# Nanobody design against a Lactococcus DUF5659 protein

The target was a 67-residue sequence from a Lactococcus DUF5659 domain-containing protein, possibly a single domain of it. The binder was a 126-residue nanobody, numbered sequentially along its chain.

Target: MENLKDKMYFCYSNKQKDFLNQKGIASLFSARHAKTNKLFYVFYQSEELGQALTEFTEKKAEFFKNN

Starting binder: QVQLQESGGGLVAAGGSLRLSCAASGNIRRIVAMGWYRQAPGKERELVASITINGITSYADSVKGRFTISRDNAKNTVYLAMASLKPEDTAVYYCAALAIESGLYYLTYEDLEVYWGQGTQVTVSS

Predicted starting complex, target first:
Amino acid sequence: MENLKDKMYFCYSNKQKDFLNQKGIASLFSARHAKTNKLFYVFYQSEELGQALTEFTEKKAEFFKNN
Amino acid sequence: QVQLQESGGGLVAAGGSLRLSCAASGNIRRIVAMGWYRQAPGKERELVASITINGITSYADSVKGRFTISRDNAKNTVYLAMASLKPEDTAVYYCAALAIESGLYYLTYEDLEVYWGQGTQVTVSS
Repeated sequence: MENLKDKMYFCYSNKQKDFLNQKGIASLFSARHAKTNKLFYVFYQSEELGQALTEFTEKKAEFFKNN
Repeated sequence: QVQLQESGGGLVAAGGSLRLSCAASGNIRRIVAMGWYRQAPGKERELVASITINGITSYADSVKGRFTISRDNAKNTVYLAMASLKPEDTAVYYCAALAIESGLYYLTYEDLEVYWGQGTQVTVSS
């Protein structure tokens, strides 16, 4: 069973966060992980987010193909 | 601690409308999302609609176009407007809130907690 907590996407990549922000998708909040001190951004897993994440993966793959 | 109080359930004829309300109280500044679940007899509890503190909504396919979730920022209250109701919408509807339990700057996944209301019955007669 899916719950509200499972709707949260934890993003640890500043590049991905910046891409999402450029698409108009804002994080709900950011924090540092209590154990690792790594900064992360929490996004709500909407259909819009899912499409943007797929696009990010495709553009990342295309970039590495050409460089 | 977050406390949730549902209201607005009841009996309604098929094709009718109903509006559920959920008022949050307690440590409400920590809430990052709220939603409505439902559980029909013999079925698993399912997430029907959700809304984030910045207004992003999501709906189960079975209710898209018929149900609308909204939030009153001033009252920290969420609403579920239910239209074109069908007998299969009959269920106990539960309000839920996702809240941060930890301090201001440092979190783990376990610091996100889901709080539940007591539920309100919605019955749609044919």

The site took in the target's N-terminus and adjoining helix (Met1 to Lys7), strand residues including Met8, Phe10, Leu28 to His33 and Tyr44, and the loop at Ala34. All structures and binding outcomes here were computed, and none was measured. Each step modified the incumbent, the best design up to that point.

## 1. N54G and Y106R

Asn54 in the binder's CDR2 only grazed target residues 26 to 28, while Tyr106 in CDR3 rested on target Arg32 and Ala34. With N54G and Y106R, predicted binding strength shrank sharply, and the starting design was kept. No reliable bound structure emerged, so neither substitution could be singled out.

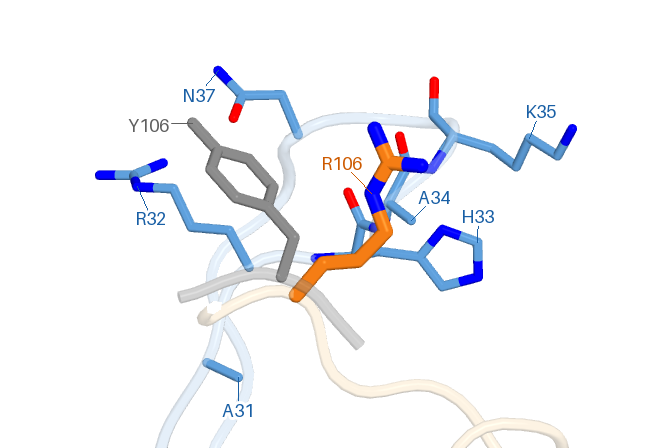
Y106R laid onto the incumbent's pose near target Arg32, Ala34 and Asn37, with the old side chain gray, the new one orange and target residues blue. Here and below, any dashes link polar atoms that lie close in one sampled model; the discussion ignores those that don't recur across predictions.

## 2. L107Y and Y109S

In CDR3, Leu107 lay against target Phe29 and Ala31 and made backbone hydrogen bonds with Arg32 and Ala34. Binder Tyr109 contacted target Lys5, Asp6 and Phe10. After L107Y and Y109S, the modelled interface was less stable, and the pair was dropped. The pose was uncertain, though serine would probably cover Phe10 poorly.

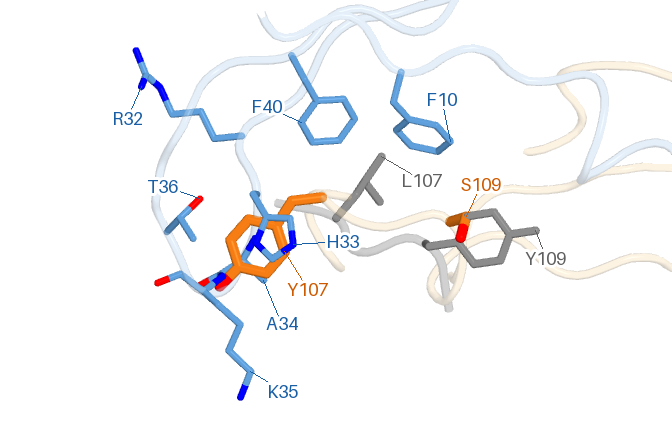
L107Y and Y109S laid onto the incumbent's pose near target Phe10, Arg32, Ala34 and Phe40.

## 3. Y106R and Y109P

Y106R replaced the CDR3 ring on target Arg32 and Ala34, and Y109P the ring on target Lys5, Asp6 and Phe10. Predicted binding rose, making this the incumbent.

Binder Arg106 touched target Ala34 and hydrogen-bonded to Asn37. Binder Pro109 kept the Phe10 contact and a backbone hydrogen bond to Lys5, but gave up Asp6. Proline may have stiffened the loop while still offering Phe10 a nonpolar face, although the gain belonged to the pair.

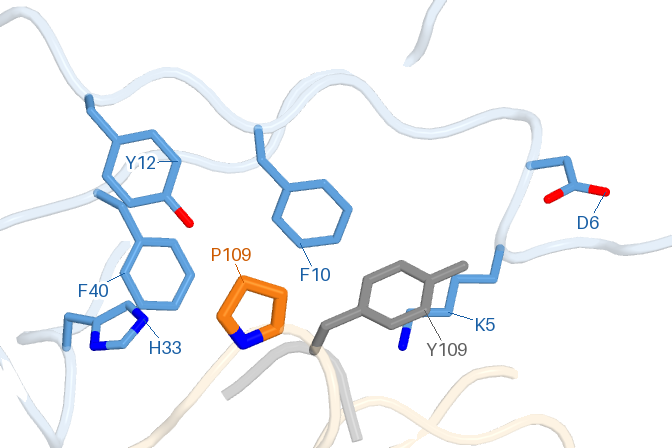
Y109P beside target Lys5, Asp6 and Phe10.

## 4. A33R and E110R

Ala33 in CDR1 barely reached target Leu4 and Met8, and Glu110 in CDR3 only brushed target Lys5. Grafting A33R and E110R onto the incumbent greatly loosened its predicted grip, and they were not kept. No dependable pose resulted. Turning an acid into a base beside Lys5 may have introduced repulsion.

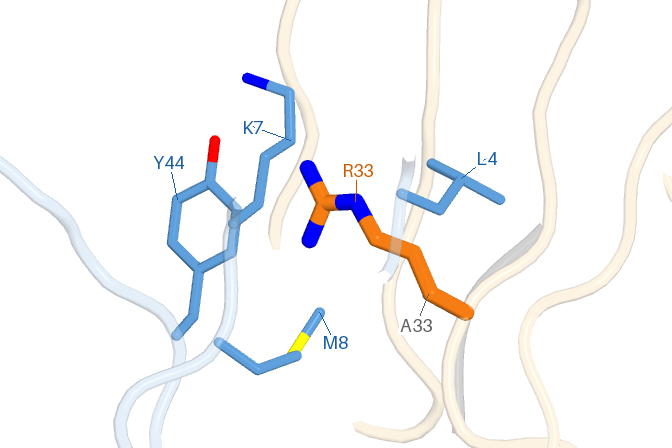
A33R laid onto the incumbent's pose near target Leu4, Lys7, Met8 and Tyr44.

## 5. M34E, A97L and V114N

Met34 in CDR1 and Ala97 in CDR3 scarcely touched target Leu4, and Val114 in CDR3 skimmed target Asn3 to Lys5. For the M34E, A97L and V114N variant, predicted binding strength grew, and all three were carried forward.

Binder Glu34 and Leu97 remained peripheral, while Asn114 met target Asn3 and hydrogen-bonded to the Lys5 backbone. An amide plausibly suited this polar edge, but its effect was not isolated.

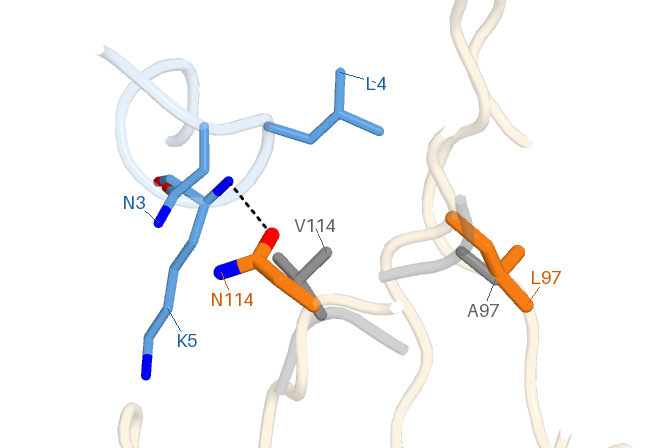
V114N and A97L beside target Asn3, Leu4 and Lys5.

## 6. R30P, R106M and P109Y

Arg30 in CDR1 leaned on target Phe29. In CDR3, Arg106 contacted target Arg32, Ala34 and Asn37, and Pro109 sat on target Phe10. With R30P, R106M and P109Y, the modelled interface was much less stable, and the incumbent stood.

Binder Tyr109 recovered its original contacts, but Pro30 had no lasting contact and Met106 reached only target Ala34. Those losses, or a less rigid CDR3, may have outweighed the recovery.

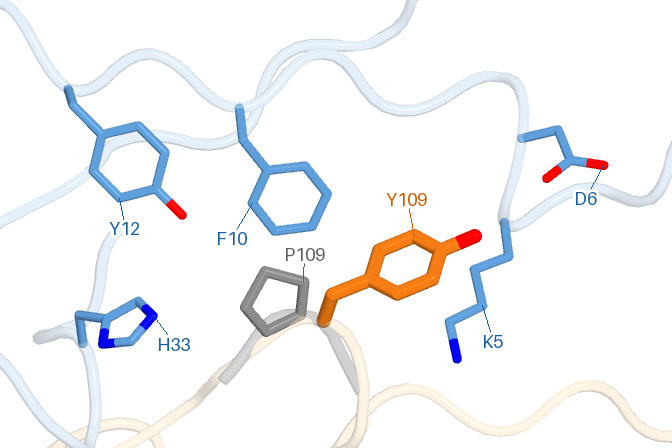
P109Y beside target Lys5, Asp6 and Phe10.

## 7. R106W and L112Y

R106W changed the CDR3 residue on target Arg32, Ala34 and Asn37. L112Y replaced a CDR3 leucine that nestled against target Lys5 and Phe10 and hydrogen-bonded to Lys5 through its backbone. Predicted binding dropped steeply, and both were discarded. Without a credible pose, crowding by the two rings remained a guess.

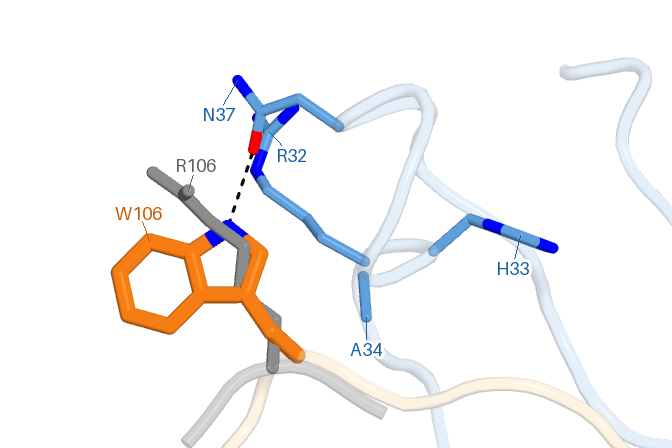
R106W beside target Arg32, His33, Ala34 and Asn37.

## 8. A33R and Y105F

Ala33 in CDR1 still barely reached target Leu4 and Met8, and Tyr105 in CDR3 had no consistent contact. Adding A33R and Y105F improved the predicted grip, giving a new incumbent.

Binder Arg33 formed a salt bridge with target Glu2, hydrogen-bonded to the Leu4 backbone and lay against Leu4, Lys7 and Tyr44. Binder Phe105 stayed uninvolved, so the long, charged arginine was the likelier contributor. Its different fate in step 4 may have reflected E110R or the earlier background.

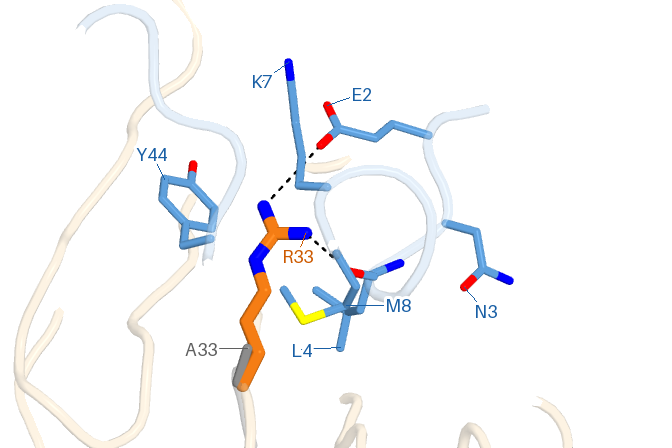
A33R beside target Glu2, Leu4, Lys7 and Tyr44.

## 9. V32I and I100V

Val32 in CDR1 and Ile100 in CDR3 both pressed on target Phe29. With V32I and I100V, predicted binding strength persisted at about the same level, and the incumbent remained. Both new side chains held Phe29, and binder Ile32 also reached target Leu28. This patch apparently tolerated small exchanges among branched hydrophobic residues.

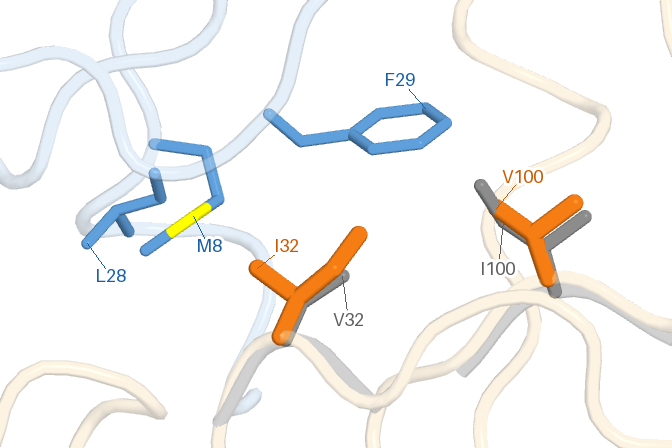
V32I and I100V beside target Met8, Leu28 and Phe29.

## 10. R30L, L107F and N114L

Arg30 in CDR1 touched target Phe29. In CDR3, Leu107 sat on target Ala31 and Asn114 hydrogen-bonded to target Asn3. After R30L, L107F and N114L, the modelled interface was less stable, and the set was dropped.

Binder Leu30 kept target Phe29, Phe107 added Phe29 and Phe40, and Leu114 traded its hydrogen bond for contact with Leu4. Losing that polar interaction may have cost more than the extra packing returned.

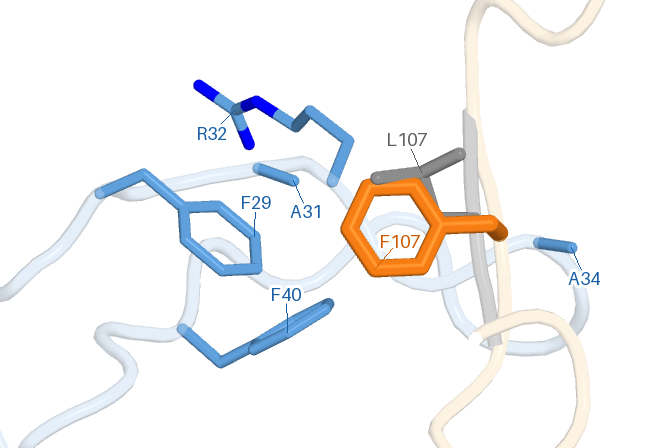
L107F beside target Phe29, Ala31 and Phe40.

## 11. A96G and L107W

In CDR3, Ala96 hardly touched target Leu4, while Leu107 covered target Ala31 and paired its backbone with Arg32 and Ala34. Given A96G and L107W, predicted binding fell heavily, and neither was kept.

Binder Trp107 reached target Phe29 and Phe40 but lost the Arg32 backbone bond, and binder Leu112 lost its bond to target Lys5. The large indole may have displaced the loop, though glycine could also have loosened its base.

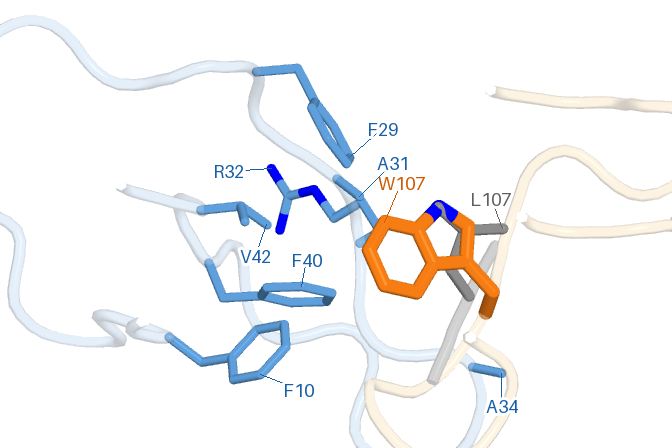
L107W beside target Phe29, Ala31, Arg32 and Phe40.

## 12. L107F and T108D

L107F replaced the CDR3 leucine on target Ala31, and T108D the neighboring threonine on target His33. Together they left the predicted grip essentially unchanged and were not adopted.

Binder Phe107 added target Phe29 and Phe40 while keeping both backbone bonds. Binder Asp108 hydrogen-bonded to target His33 and formed a salt bridge with Lys35. Losses elsewhere, including binder Leu112's bond to target Lys5, may have offset these gains.

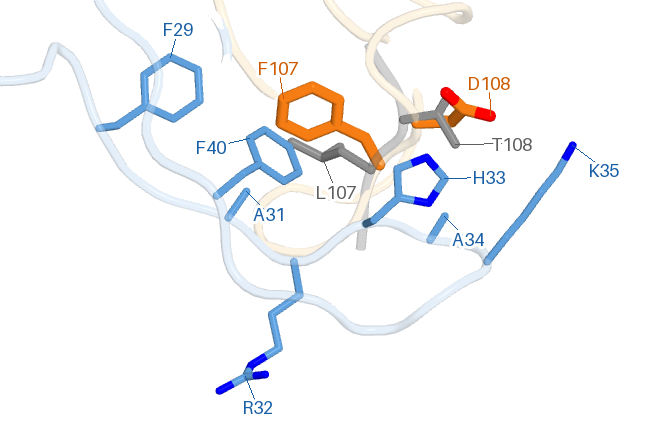
L107F and T108D beside target Phe29, His33, Lys35 and Phe40.

## 13. R106T, L107I and L112F

In CDR3, Arg106 rested on target Arg32 and Ala34, Leu107 on target Ala31, and Leu112 on target Lys5, Phe10 and Phe29. For the R106T, L107I and L112F variant, predicted binding strength shrank greatly, so the incumbent stayed.

Binder Thr106 and Ile107 both lost target Arg32, although Ile107 gained Phe40, and binder Phe112 let go of target Lys5. Weakening two anchors of the loop together was a plausible cause.

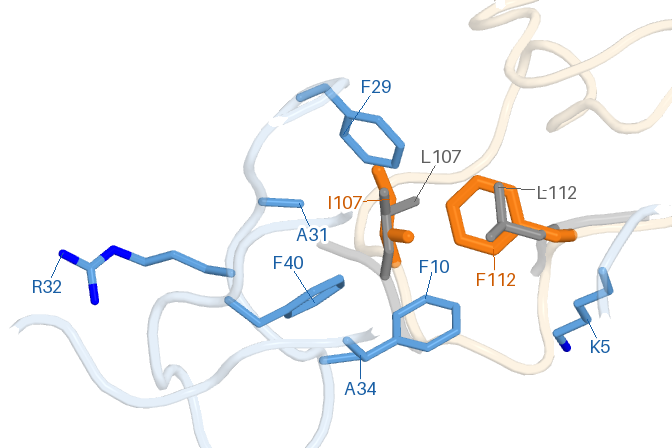
L107I and L112F beside target Lys5, Phe10, Phe29, Ala31 and Arg32.

## 14. R29S and R33A

In CDR1, Arg29 had no regular contact, whereas Arg33 engaged target Glu2, Leu4, Lys7 and Tyr44. Following R29S and R33A, the modelled interface was less stable, and the pair was rejected. Binder Ser29 stayed clear of the target, and Ala33 only brushed target Leu4 and Met8. Together with step 8, this suggested that Arg33 mattered, though it never changed alone.

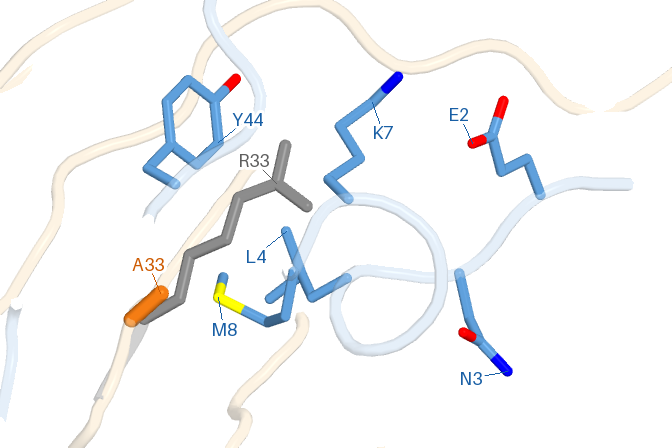
R33A beside target Glu2, Leu4, Lys7 and Tyr44.

## 15. R30W and S50W

Arg30 in CDR1 lay on target Phe29, and Ser50 in CDR2 just reached target Leu4. With R30W and S50W, predicted binding dropped sharply, and the incumbent was retained. No trustworthy pose was obtained. Serine's light contact need not have meant that there was room for tryptophan.

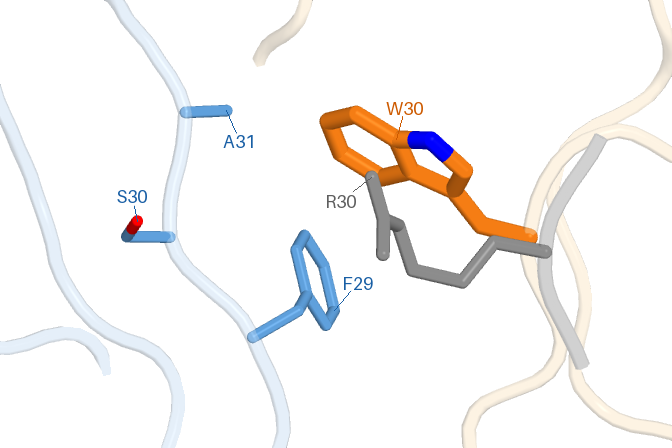
R30W laid onto the incumbent's pose near target Phe29, Ser30 and Ala31.

## 16. R106F and L107I

R106F and L107I changed the CDR3 pair covering target Ala31, Arg32 and Ala34. The predicted grip was about the same, and the incumbent stayed.

Binder Phe106 kept target Arg32 and Ala34, while Ile107 retained both backbone bonds and added Phe29 and Phe40. Position 106 therefore seemed not to need a charge, and isoleucine at 107 was unlikely to explain step 13 alone.

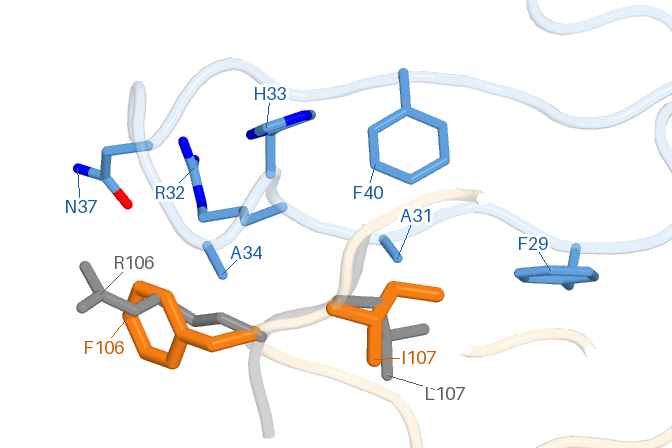
L107I and R106F beside target Phe29, Ala31, Arg32, Ala34 and Phe40.

## 17. V32W, I56W and I100W

Val32 in CDR1 and Ile100 in CDR3 met target Phe29, and Ile56 in CDR2 met target Tyr44. For the V32W, I56W and I100W variant, predicted binding strength fell far, and it was discarded. The pose was unresolved, but three indoles probably overfilled spaces that suited compact side chains.

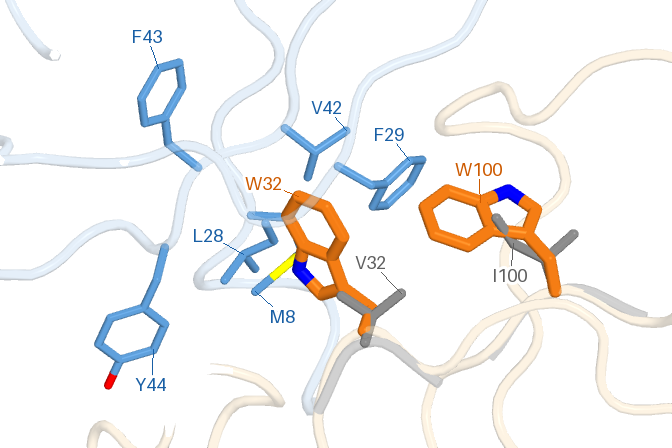
V32W and I100W laid onto the incumbent's pose near target Met8, Leu28, Phe29 and Tyr44.

## 18. L98F and L112V

In CDR3, Leu98 fitted against target Leu4, Lys5 and Met8, and Leu112 against target Lys5, Phe10 and Phe29. After L98F and L112V, the modelled interface was far less stable, and neither was kept. No convincing pose emerged. Both substitutions preserved hydrophobicity, which hinted that shape mattered at one or both positions.

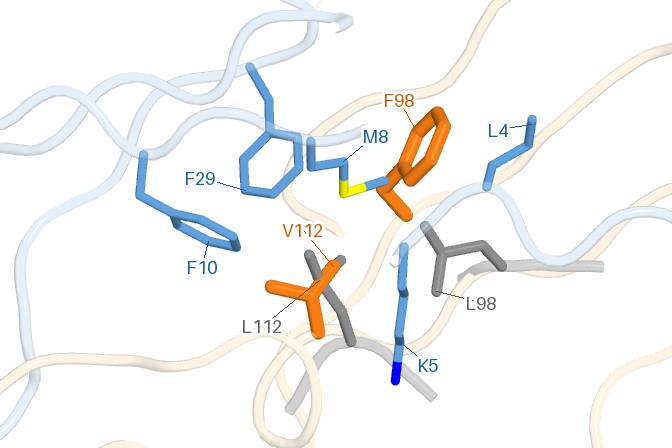
L112V and L98F beside target Leu4, Lys5, Met8, Phe10 and Phe29.

## 19. I56R and L112G

Ile56 in CDR2 rested on target Tyr44, and Leu112 in CDR3 spanned target Lys5, Phe10 and Phe29. Given I56R and L112G, predicted binding dropped greatly, and the incumbent held. The bound geometry was uncertain, though glycine would have removed leucine's packing and made the loop more flexible.

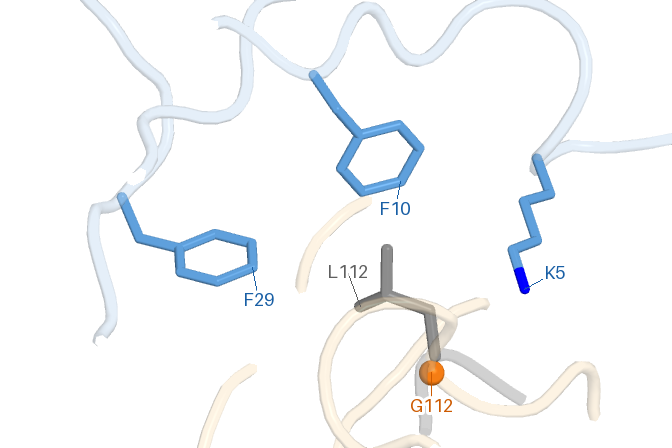
L112G laid onto the incumbent's pose near target Lys5, Phe10 and Phe29.

## The resulting design

The best design came from step 8 and carried A33R, M34E, A97L, Y105F, Y106R, Y109P and V114N. It was predicted to bind far better than the start, with moderate confidence in the modelled interface.

Final binder: QVQLQESGGGLVAAGGSLRLSCAASGNIRRIVREGWYRQAPGKERELVASITINGITSYADSVKGRFTISRDNAKNTVYLAMASLKPEDTAVYYCALLAIESGLFRLTPEDLENYWGQGTQVTVSS

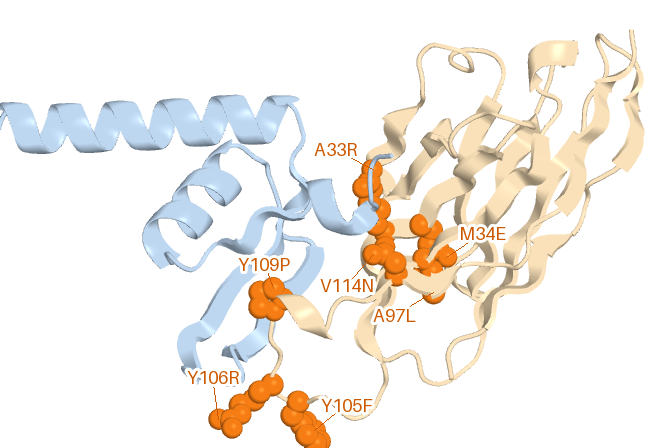
The final complex, with the target pale blue, the binder pale orange and side chains that differ from the start as orange spheres.

## What this target wants

The predictions favored polar partners for the target's N-terminus. Binder Arg33 paired with target Glu2 and reached Leu4, Lys7 and Tyr44, while binder Asn114 hydrogen-bonded to target Asn3. Framework residues Tyr37, Arg45, Leu47 and Trp116 also lined this end but were never varied.

The hydrophobic surface was best served in the models by aliphatic binder residues: Leu98 on target Leu4 and Met8, Pro109 on Phe10, Leu112 across Lys5, Phe10 and Phe29, Val32 and Ile100 on Phe29, and Ile56 on Tyr44. Every variant that replaced Leu112, with a larger or smaller residue, fared much worse.

Along the target's Ala31 to Ala34 stretch, the predictions favored keeping both backbone hydrogen bonds from binder position 107. Leucine, isoleucine or phenylalanine could serve there, and arginine or phenylalanine at 106, though added contacts brought no predicted gain.

The predictions argued against introducing tryptophan, crowding target Phe29, or giving up CDR3's backbone bonds, and more tentatively against positive charge at binder position 110. Because every step combined substitutions, these preferences for individual positions remained inferences.